A nanobody against a Spirochaetota phosphoglycolate phosphatase

The target was a phosphoglycolate phosphatase from Spirochaetota, possibly a single domain of it: MKITNWRYDVAMVVRRSIVVERIACQNVVLDLDGTLWDPMELSMEAWRQACLEHGVDPKLLVRERFARAFGHPASVVGEIVLPAVSKSLQTKVLDTANELEVQLIGTSLGVLFDGVKTTLEHLARSRRLFLCSNCQSGYIEAFLLTYGLEKMFVDSICSGDTSQGKGINLGMLIARNSIVDAVMVGDMHSDYDAARLNNLPFIYASYGFGDLREFDAKIDRIDGLLHVLA

The starting binder was a 120-residue nanobody: QVQLQESGGGLVQAGGSLRLSCAASGSTGIIYLMGWYRQAPGKQRELVAHSFSNGGTRYADSVKGRFTISRDNAKNTVYLQMNSLKPEDTAVYYCNARENTRGGTAEDYWGQGTQVTVSS

Folding the sequences together gives this model.
């Protein structure tokens, strides 16, 4: 008799017994940055110009810090991106960068992920779509206008409009739209945390900026939503 | 490789007007931003105005209401109408363009500069 590693055999049987269930829902709430589009070059340009306007050396801007900053509330972003300057100056540069980001939407610097328009069109035929973001006021509107997506979304909410975090905003969005079943789709820990605070299943967009290990489903392209939703 | 050709500088009395122009050539991508910076002797280069390819504009506070930037996207040309000029507007004015290349990188281009001198 072969003495195999019985732990490997048991683990393989358990893995083969695991059935990936589709998530049944009528309402899909999506994050924006890192989920629907890549704003990296747009954000870096906005911060470069903001630095120049405030006498800050734009060479202090490091791409890796931007990747970590997406999805964080505004109160933390300045320290992540420009840790070497005073908090007062961080705030001034951040405020200017937030204005410039909105102005730069529609200039070609942001990159819509492949398949976003067609996937959203397909989903909207039978489901309600929503946006929930930690972005500043005006950002969602500029994004939707630029890509012709205004009619796809029933409602949207952002931290810049409410002065609240994503978890609270998600709760407000659910309440004001009488949502009874929903899923949260996002790429960062803040999206996962918001979903858990509101008792929603979470679909991880692994192609974005985060590196998450906990999720109810994972997609490596946006059109994976068509396969993970029932 | 983008090349910028500036024109329109010169000497003008306070209260007068000048119009600068800057034509970009050699673009292989999208020039998403064109604009003007200025540098007075002994000072850092500072923003005057930007024109974005989506039609948006942005001005330094010191020139709002007096300067107007406009852009002809078909010609990749930007214009700066400078009215009610003051001696403190005296500087070398540099055209700036930012291009998003087909390789996805942002490239920054500068003109050689044109002198604007406003006499009192």
């Amino acid at each position: 008799m072969k003495i195999t590693n019985w732990r490997y055999d048991v683990a393989m049987v358990v893995r083969r017994s695991i059935v990936v269930e589709r998530i049944a829902c009528q309402n899909v709430v999506l994050d924006l940055d890192g989920t629907l589009w890549d704003p990296m070059e747009l954000s870096m340009e906005a911060w470069r110009q903001a630095c120049l306007e405030h006498g800050v050396d734009p060479k202090l801007l490091v791409r890796e810090r931007f990747a970590r900053a997406f999805g964080h509330p505004a109160s933390v972003v300045g320290e992540i991106v420009l840790p070497a300057v005073s908090k007062s100056l961080q705030t001034k540069v951040l405020d200017t960068a937030n204005e410039l980001e909105v102005q730069l939407i529609g200039t070609s610097l942001g990159v819509l992920f492949d398949g976003v328009k067609t996937t959203l069109e397909h989903l909207a035929r039978s489901r309600r779509l929503f946006l929930c973001s930690n972005c500043q006021s005006g950002y969602i509107e500029a994004f939707l206008l630029t890509y012709g997506l205004e009619k796809m979304f029933v409602d949207s909410i952002c931290s810049g409009d409410t002065s609240q975090g994503k978890g609270i905003n998600l709760g407000m969005l659910i309440a004001r739209n009488s949502i009874v079943d929903a899923v949260m789709v996002g790429d960062m820990h803040s999206d996962y945390d918001a979903a858990r605070l509101n008792n929603l299943p979470f679909i991880y967009a692994s192609y974005g900026f985060g590196d998450l290990r906990e999720f109810d489903a994972k997609i490596d392209r946006i059109d994976g939503l068509l396969h993970v939703l029932a | 490789q983008v090349q910028l050709q500036e024109s329109g500088g010169g000497l003008v009395q306070a209260g007068g007007s000048l119009r600068l122009s800057c034509a970009a050539s050699g673009s292989t991508g999208i020039i998403y931003l064109m604009g003007w910076y200025r540098q007075a002797p002994g000072k850092q280069r500072e923003l005057v105005a930007h024109s974005f390819s989506n039609g948006g504009t942005r001005y330094a506070d010191s020139v709002k209401g007096r300067f107007t930037i406009s852009r002809d996207n078909a010609k990749n040309t930007v214009y700066l109408q400078m009215n009610s000029l003051k001696p403190e507007d005296t500087a070398v004015y540099y055209c700036n363009a930012r291009e998003n290349t087909r390789g996805g990188t942002a490239e920054d281009y500068w003109g050689q500069g044109t002198q604007v001198t406003v006499s009192s």

The site on the target combined a helical surface, bearing E45, R48, Q49, E53, E99, L100, Q103 and L104, with a loop running from I105 to L109. The nanobody met it with all three CDR loops and some framework residues. Numbering is sequential along each chain and follows no antibody scheme. All structures and changes in binding were computed, with nothing measured. Each mutant was made from, and compared with, the parent sequence, meaning the best design up to that point.

1. R58K changed a CDR2 arginine that formed salt bridges with target E53 and E99, lay against L100 and hydrogen-bonded to Q103. With R58K engineered into the binder, the target was predicted to find it a far looser partner. The mutant could not be placed on the target with confidence. Lysine keeps the charge, but it is shorter and lacks the broad guanidinium group, so it probably could not serve so many partners at once. The arginine was retained.

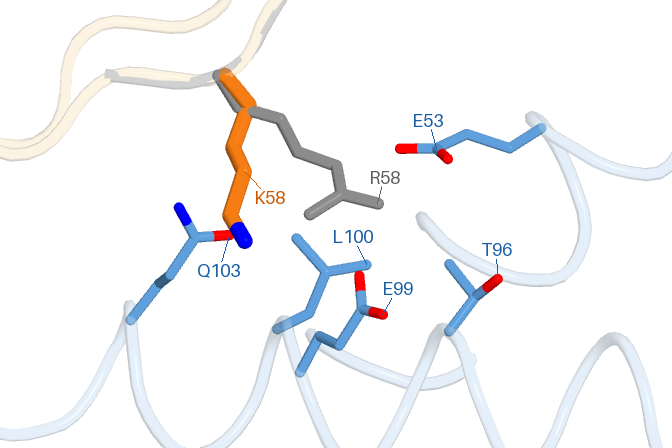
R58K laid onto the parent's pose near target E53, E99, L100 and Q103, with the old side chain gray, the new one orange and target residues blue. These views use one predicted model apiece and draw its polar contacts as dashes; the description keeps to bonds found in a majority of the models.

2. S53D replaced a CDR2 serine that only grazed target T107. It seemed from the prediction that this mutant bound more strongly than the parent sequence. The aspartate rested against T107 and hydrogen-bonded to both the backbone and the side chain of target S108. Elsewhere, binder F52 gained contact with target Q49, while the binder's Y32, Y37 and R98 each lost a contact. A carboxylate is a good hydrogen-bond acceptor, and fastening CDR2 to the target loop probably outweighed those losses. S53D was carried forward.

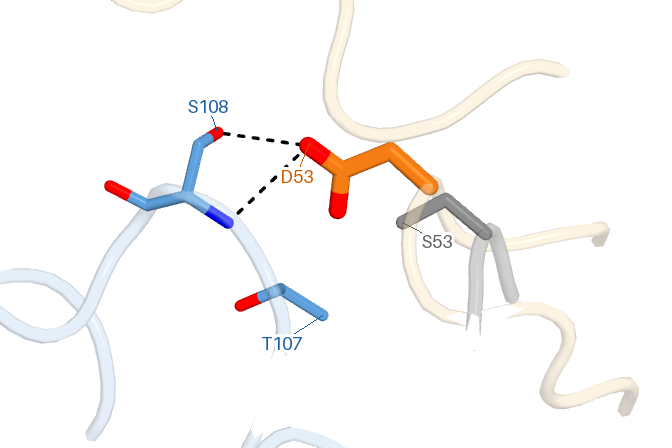
S53D beside target T107 and S108.

3. D53L put leucine in place of that aspartate, which touched target T107 and held S108 through hydrogen bonds. The modelled interface after D53L was much less stable, and no reliable binding pose emerged. Leucine branches much as aspartate does but has no side-chain acceptor, which suggested that this spot needed polar partners for the loop more than it needed filling. Aspartate stayed.

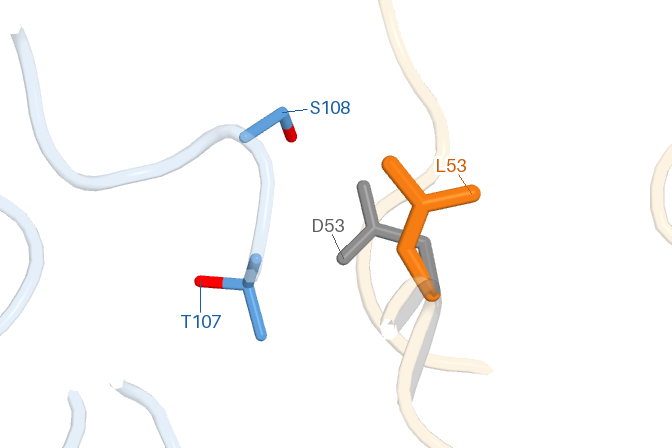
D53L superimposed on the parent's pose, with target T107 and S108.

4. R98Y altered a CDR3 arginine that formed a salt bridge with target E45 and lay against target R48, despite their like charges. When it came to R98Y, predicted binding got far worse. The mutant's position on the target was uncertain. Tyrosine would remove any repulsion from R48, but it also gives up the salt bridge and puts a rigid ring in place of a flexible chain, and these costs apparently dominated. The mutation was dropped.

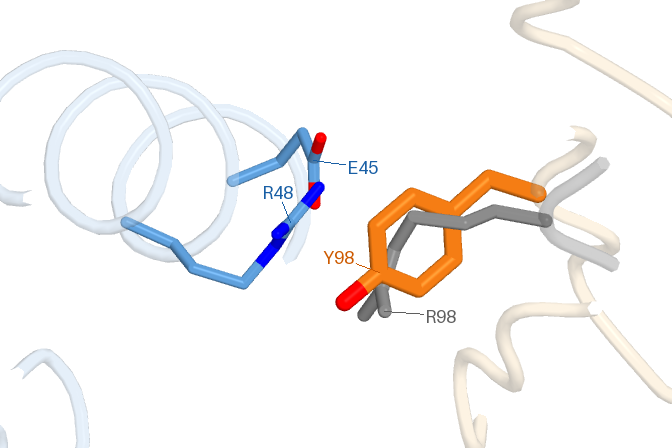
R98Y with target E45 and R48.

5. N54T changed a CDR2 asparagine that hydrogen-bonded to the backbone of target Q103 and I105 and sat against G106 and T107. The computed outcome of N54T was a greatly destabilized complex, with no trustworthy pose. An asparagine amide can donate hydrogen bonds to more than one backbone carbonyl. Threonine, shorter and branched near its own backbone, probably could not reproduce that arrangement. Asparagine was kept.

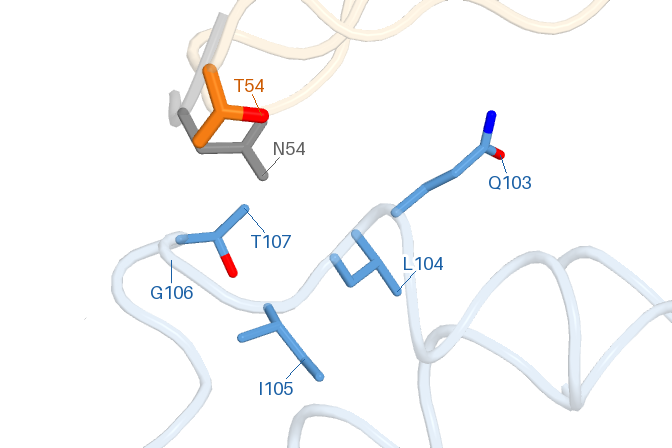
N54T next to the target stretch from Q103 to T107.

6. D108N swapped a CDR3 aspartate for its neutral amide. The aspartate had formed a salt bridge with target R48 in the starting design, but only brushed it in the parent sequence. Once D108N was introduced, the nanobody became a far weaker binder in the prediction. No dependable pose was found, and so faint a contact did not explain so large a change. The negative charge may have offset the closeness of binder R98 to target R48, or helped shape CDR3. The mutation was not kept.

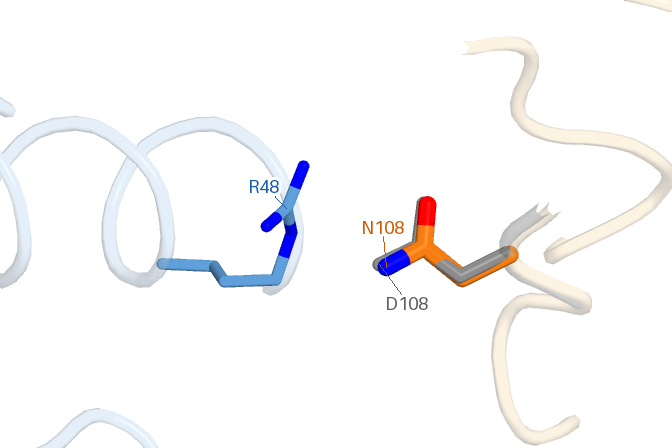
D108N overlaid on the parent's pose near target R48.

7. Y32Q replaced a CDR1 tyrosine that hydrogen-bonded to target E45 and pressed against both E45 and L109. Given Y32Q, the target was expected to hold the binder much more loosely. The model did not settle on a convincing complex. Glutamine can still make hydrogen bonds, but it offers little nonpolar surface to a leucine, so losing the ring was the likely problem. The parent sequence stood.

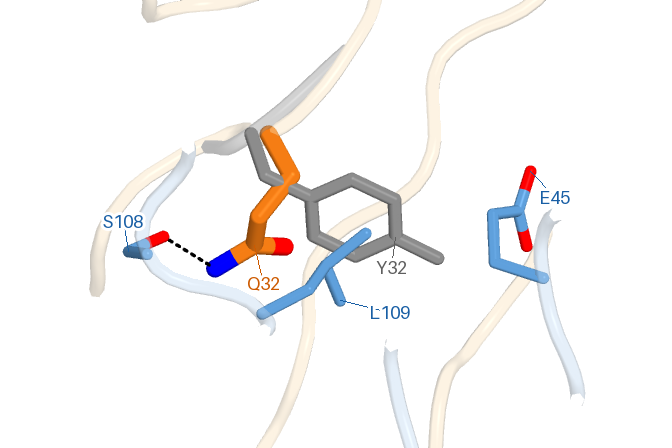
Y32Q among target E45, S108 and L109.

8. Y32M tried methionine in place of the same tyrosine, with its hydrogen bond to target E45 and its packing against E45 and L109. This mutant appeared, by computation, to bind less strongly than the parent sequence, though the drop was smaller than with glutamine. Methionine still touched both residues, without the hydrogen bond. Binder Y37 and R98 regained contacts with target Q49 and E45 respectively, while binder F52 lost Q49. A flexible hydrophobic chain was probably only a partial substitute for a flat, rigid ring. Y32M was set aside.

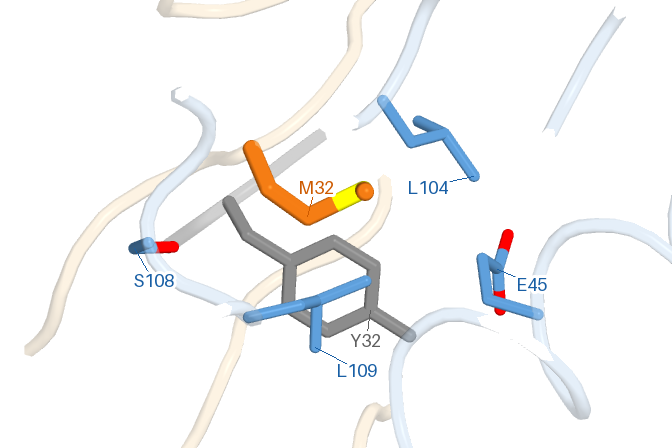
Y32M with target E45, L104, S108 and L109.

9. N100V changed a CDR3 asparagine that rested on target L109. The interface after N100V was predicted to be less stable. Valine hardly reached L109, and the salt bridge between binder R58 and target E99 also disappeared. A hydrophobic residue might seem a natural neighbour for leucine, but this one was probably too short to make use of it. The asparagine remained.

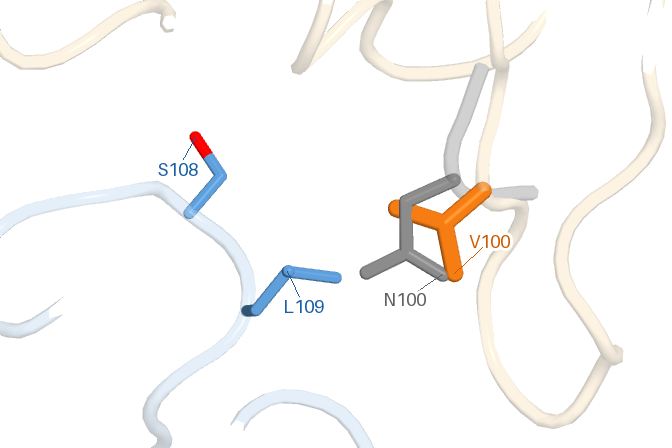
N100V near target S108 and L109.

10. F52Q replaced a CDR2 phenylalanine that lay against target Q49 and L104. With F52Q, modelled binding got much worse. Glutamine kept contact with L104 and touched target T107, but no longer met Q49, and binder R58 lost its salt bridge with target E99. A slim polar side chain presumably could not cover the space between Q49 and L104 as an aromatic ring had. The mutation was discarded.

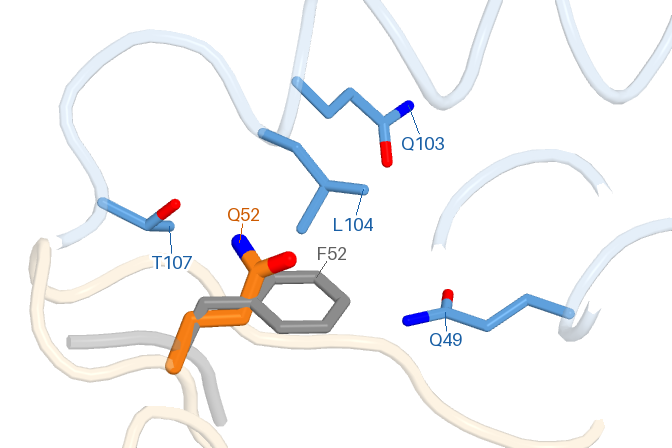
F52Q surrounded by target Q49, Q103, L104 and T107.

11. I30H altered a CDR1 isoleucine that sat against target S108. The predicted effect of I30H was to destabilize the complex. Histidine kept the contact and even added a hydrogen bond to S108, so the contacts alone did not account for the result. One possibility is that the new bond failed to repay the cost of stripping water from a polar ring. Isoleucine was retained.

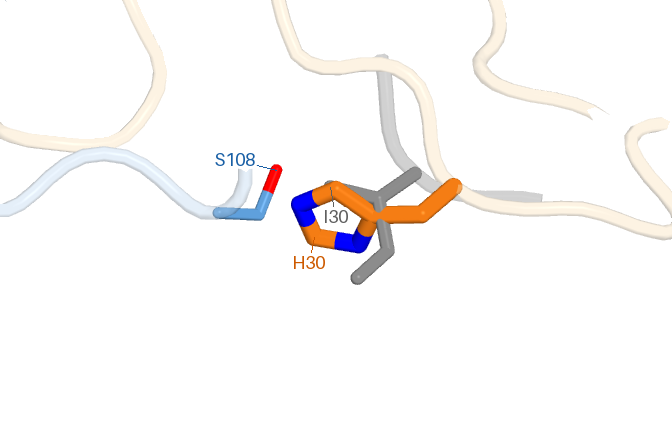
I30H beside target S108.

12. Y32F removed only the hydroxyl from the CDR1 tyrosine, which hydrogen-bonded to target E45 while its ring leaned on E45 and L109. Once Y32F was introduced, the nanobody became a tighter binder in the model. Phenylalanine preserved the packing against both residues, and binder R98 again packed against E45. Taken with the glutamine and methionine mutants, this suggested that the ring was what mattered and the hydrogen bond was dispensable. Y32F joined S53D in the parent sequence.

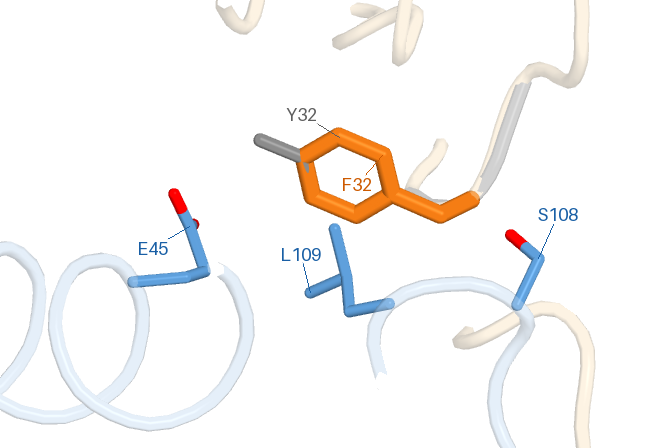
Y32F with target E45, S108 and L109.

13. F52W enlarged the CDR2 ring that contacted target Q49 and L104. With F52W built in, the target was predicted to find the binder a tighter partner. Tryptophan kept both contacts and also reached target E45, packing against it and donating a hydrogen bond. Binder R58 gained contact with target Q49 but lost its hydrogen bond to Q103, and binder H50 and R98 lost their packing against Q49 and E45 respectively. The indole probably suited this partly polar patch because it combines a broad face with an NH donor. F52W was carried forward.

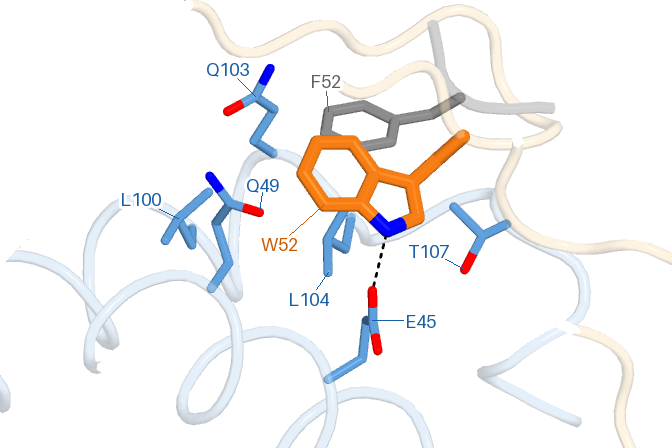
F52W amid target E45, Q49, L100, Q103, L104 and T107.

14. R98K shortened the CDR3 arginine that formed a salt bridge with target E45 and lay against R48. The calculation suggested that this mutant bound far less strongly than the parent sequence. Lysine stayed against R48, with the like charges still close, but lost the salt bridge. It thus seemed to keep the liability without the benefit. Since neither tyrosine nor lysine had served, arginine's reach and geometry probably mattered along with its charge, and it was kept.

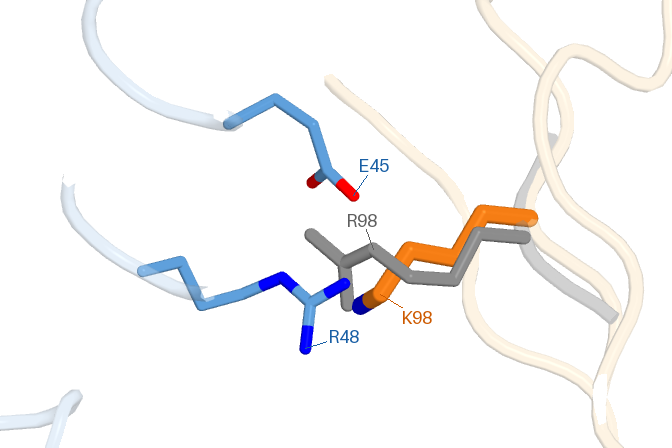
R98K with target E45 and R48.

15. R58W replaced the CDR2 arginine, which by then touched target Q49 and L100 and formed salt bridges with E53 and E99. The computed interface after R58W was less stable. Tryptophan lay against Q49 and E53 and hydrogen-bonded to E53, but both salt bridges and the L100 contact were gone. As with lysine, the likely shortcoming was an inability to tie the two glutamates together. The mutation was not adopted.

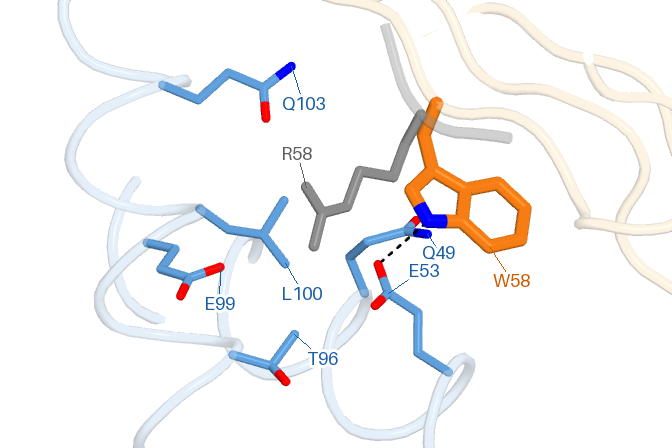
R58W near target Q49, E53, T96, E99, L100 and Q103.

The best design overall was Y32F/F52W/S53D, which had a confidently modelled interface and was predicted to bind far better than the starting nanobody: QVQLQESGGGLVQAGGSLRLSCAASGSTGIIFLMGWYRQAPGKQRELVAHSWDNGGTRYADSVKGRFTISRDNAKNTVYLQMNSLKPEDTAVYYCNARENTRGGTAEDYWGQGTQVTVSS

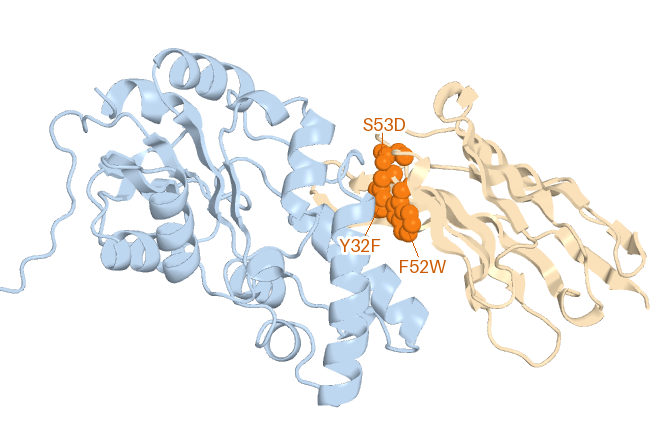
The whole final complex, with the target pale blue, the binder pale orange and the side chains that differ from the start as orange spheres.

For this target, the predictions favored a binder anchored through CDR2. Along the target loop, they favored aspartate at binder position 53 to hydrogen-bond with S108, and asparagine at 54 to engage the backbone of Q103 and I105. They favored aromatic rings at two binder positions: phenylalanine at 32, against target E45 and L109, and tryptophan at 52, spanning target E45, Q49 and L104. The target's glutamates were best met by arginines, with binder R58 joining E53 and E99 and binder R98 pairing with E45. At the edges, binder I30, N100 and D108 each fared better than the one alternative tried.

The changes to avoid, on these predictions, were giving up either aromatic ring, putting leucine at binder position 53 or threonine at 54, and neutralizing binder D108. Lysine was a poor stand-in for either arginine, and an extra hydrogen bond did not by itself mean tighter predicted binding.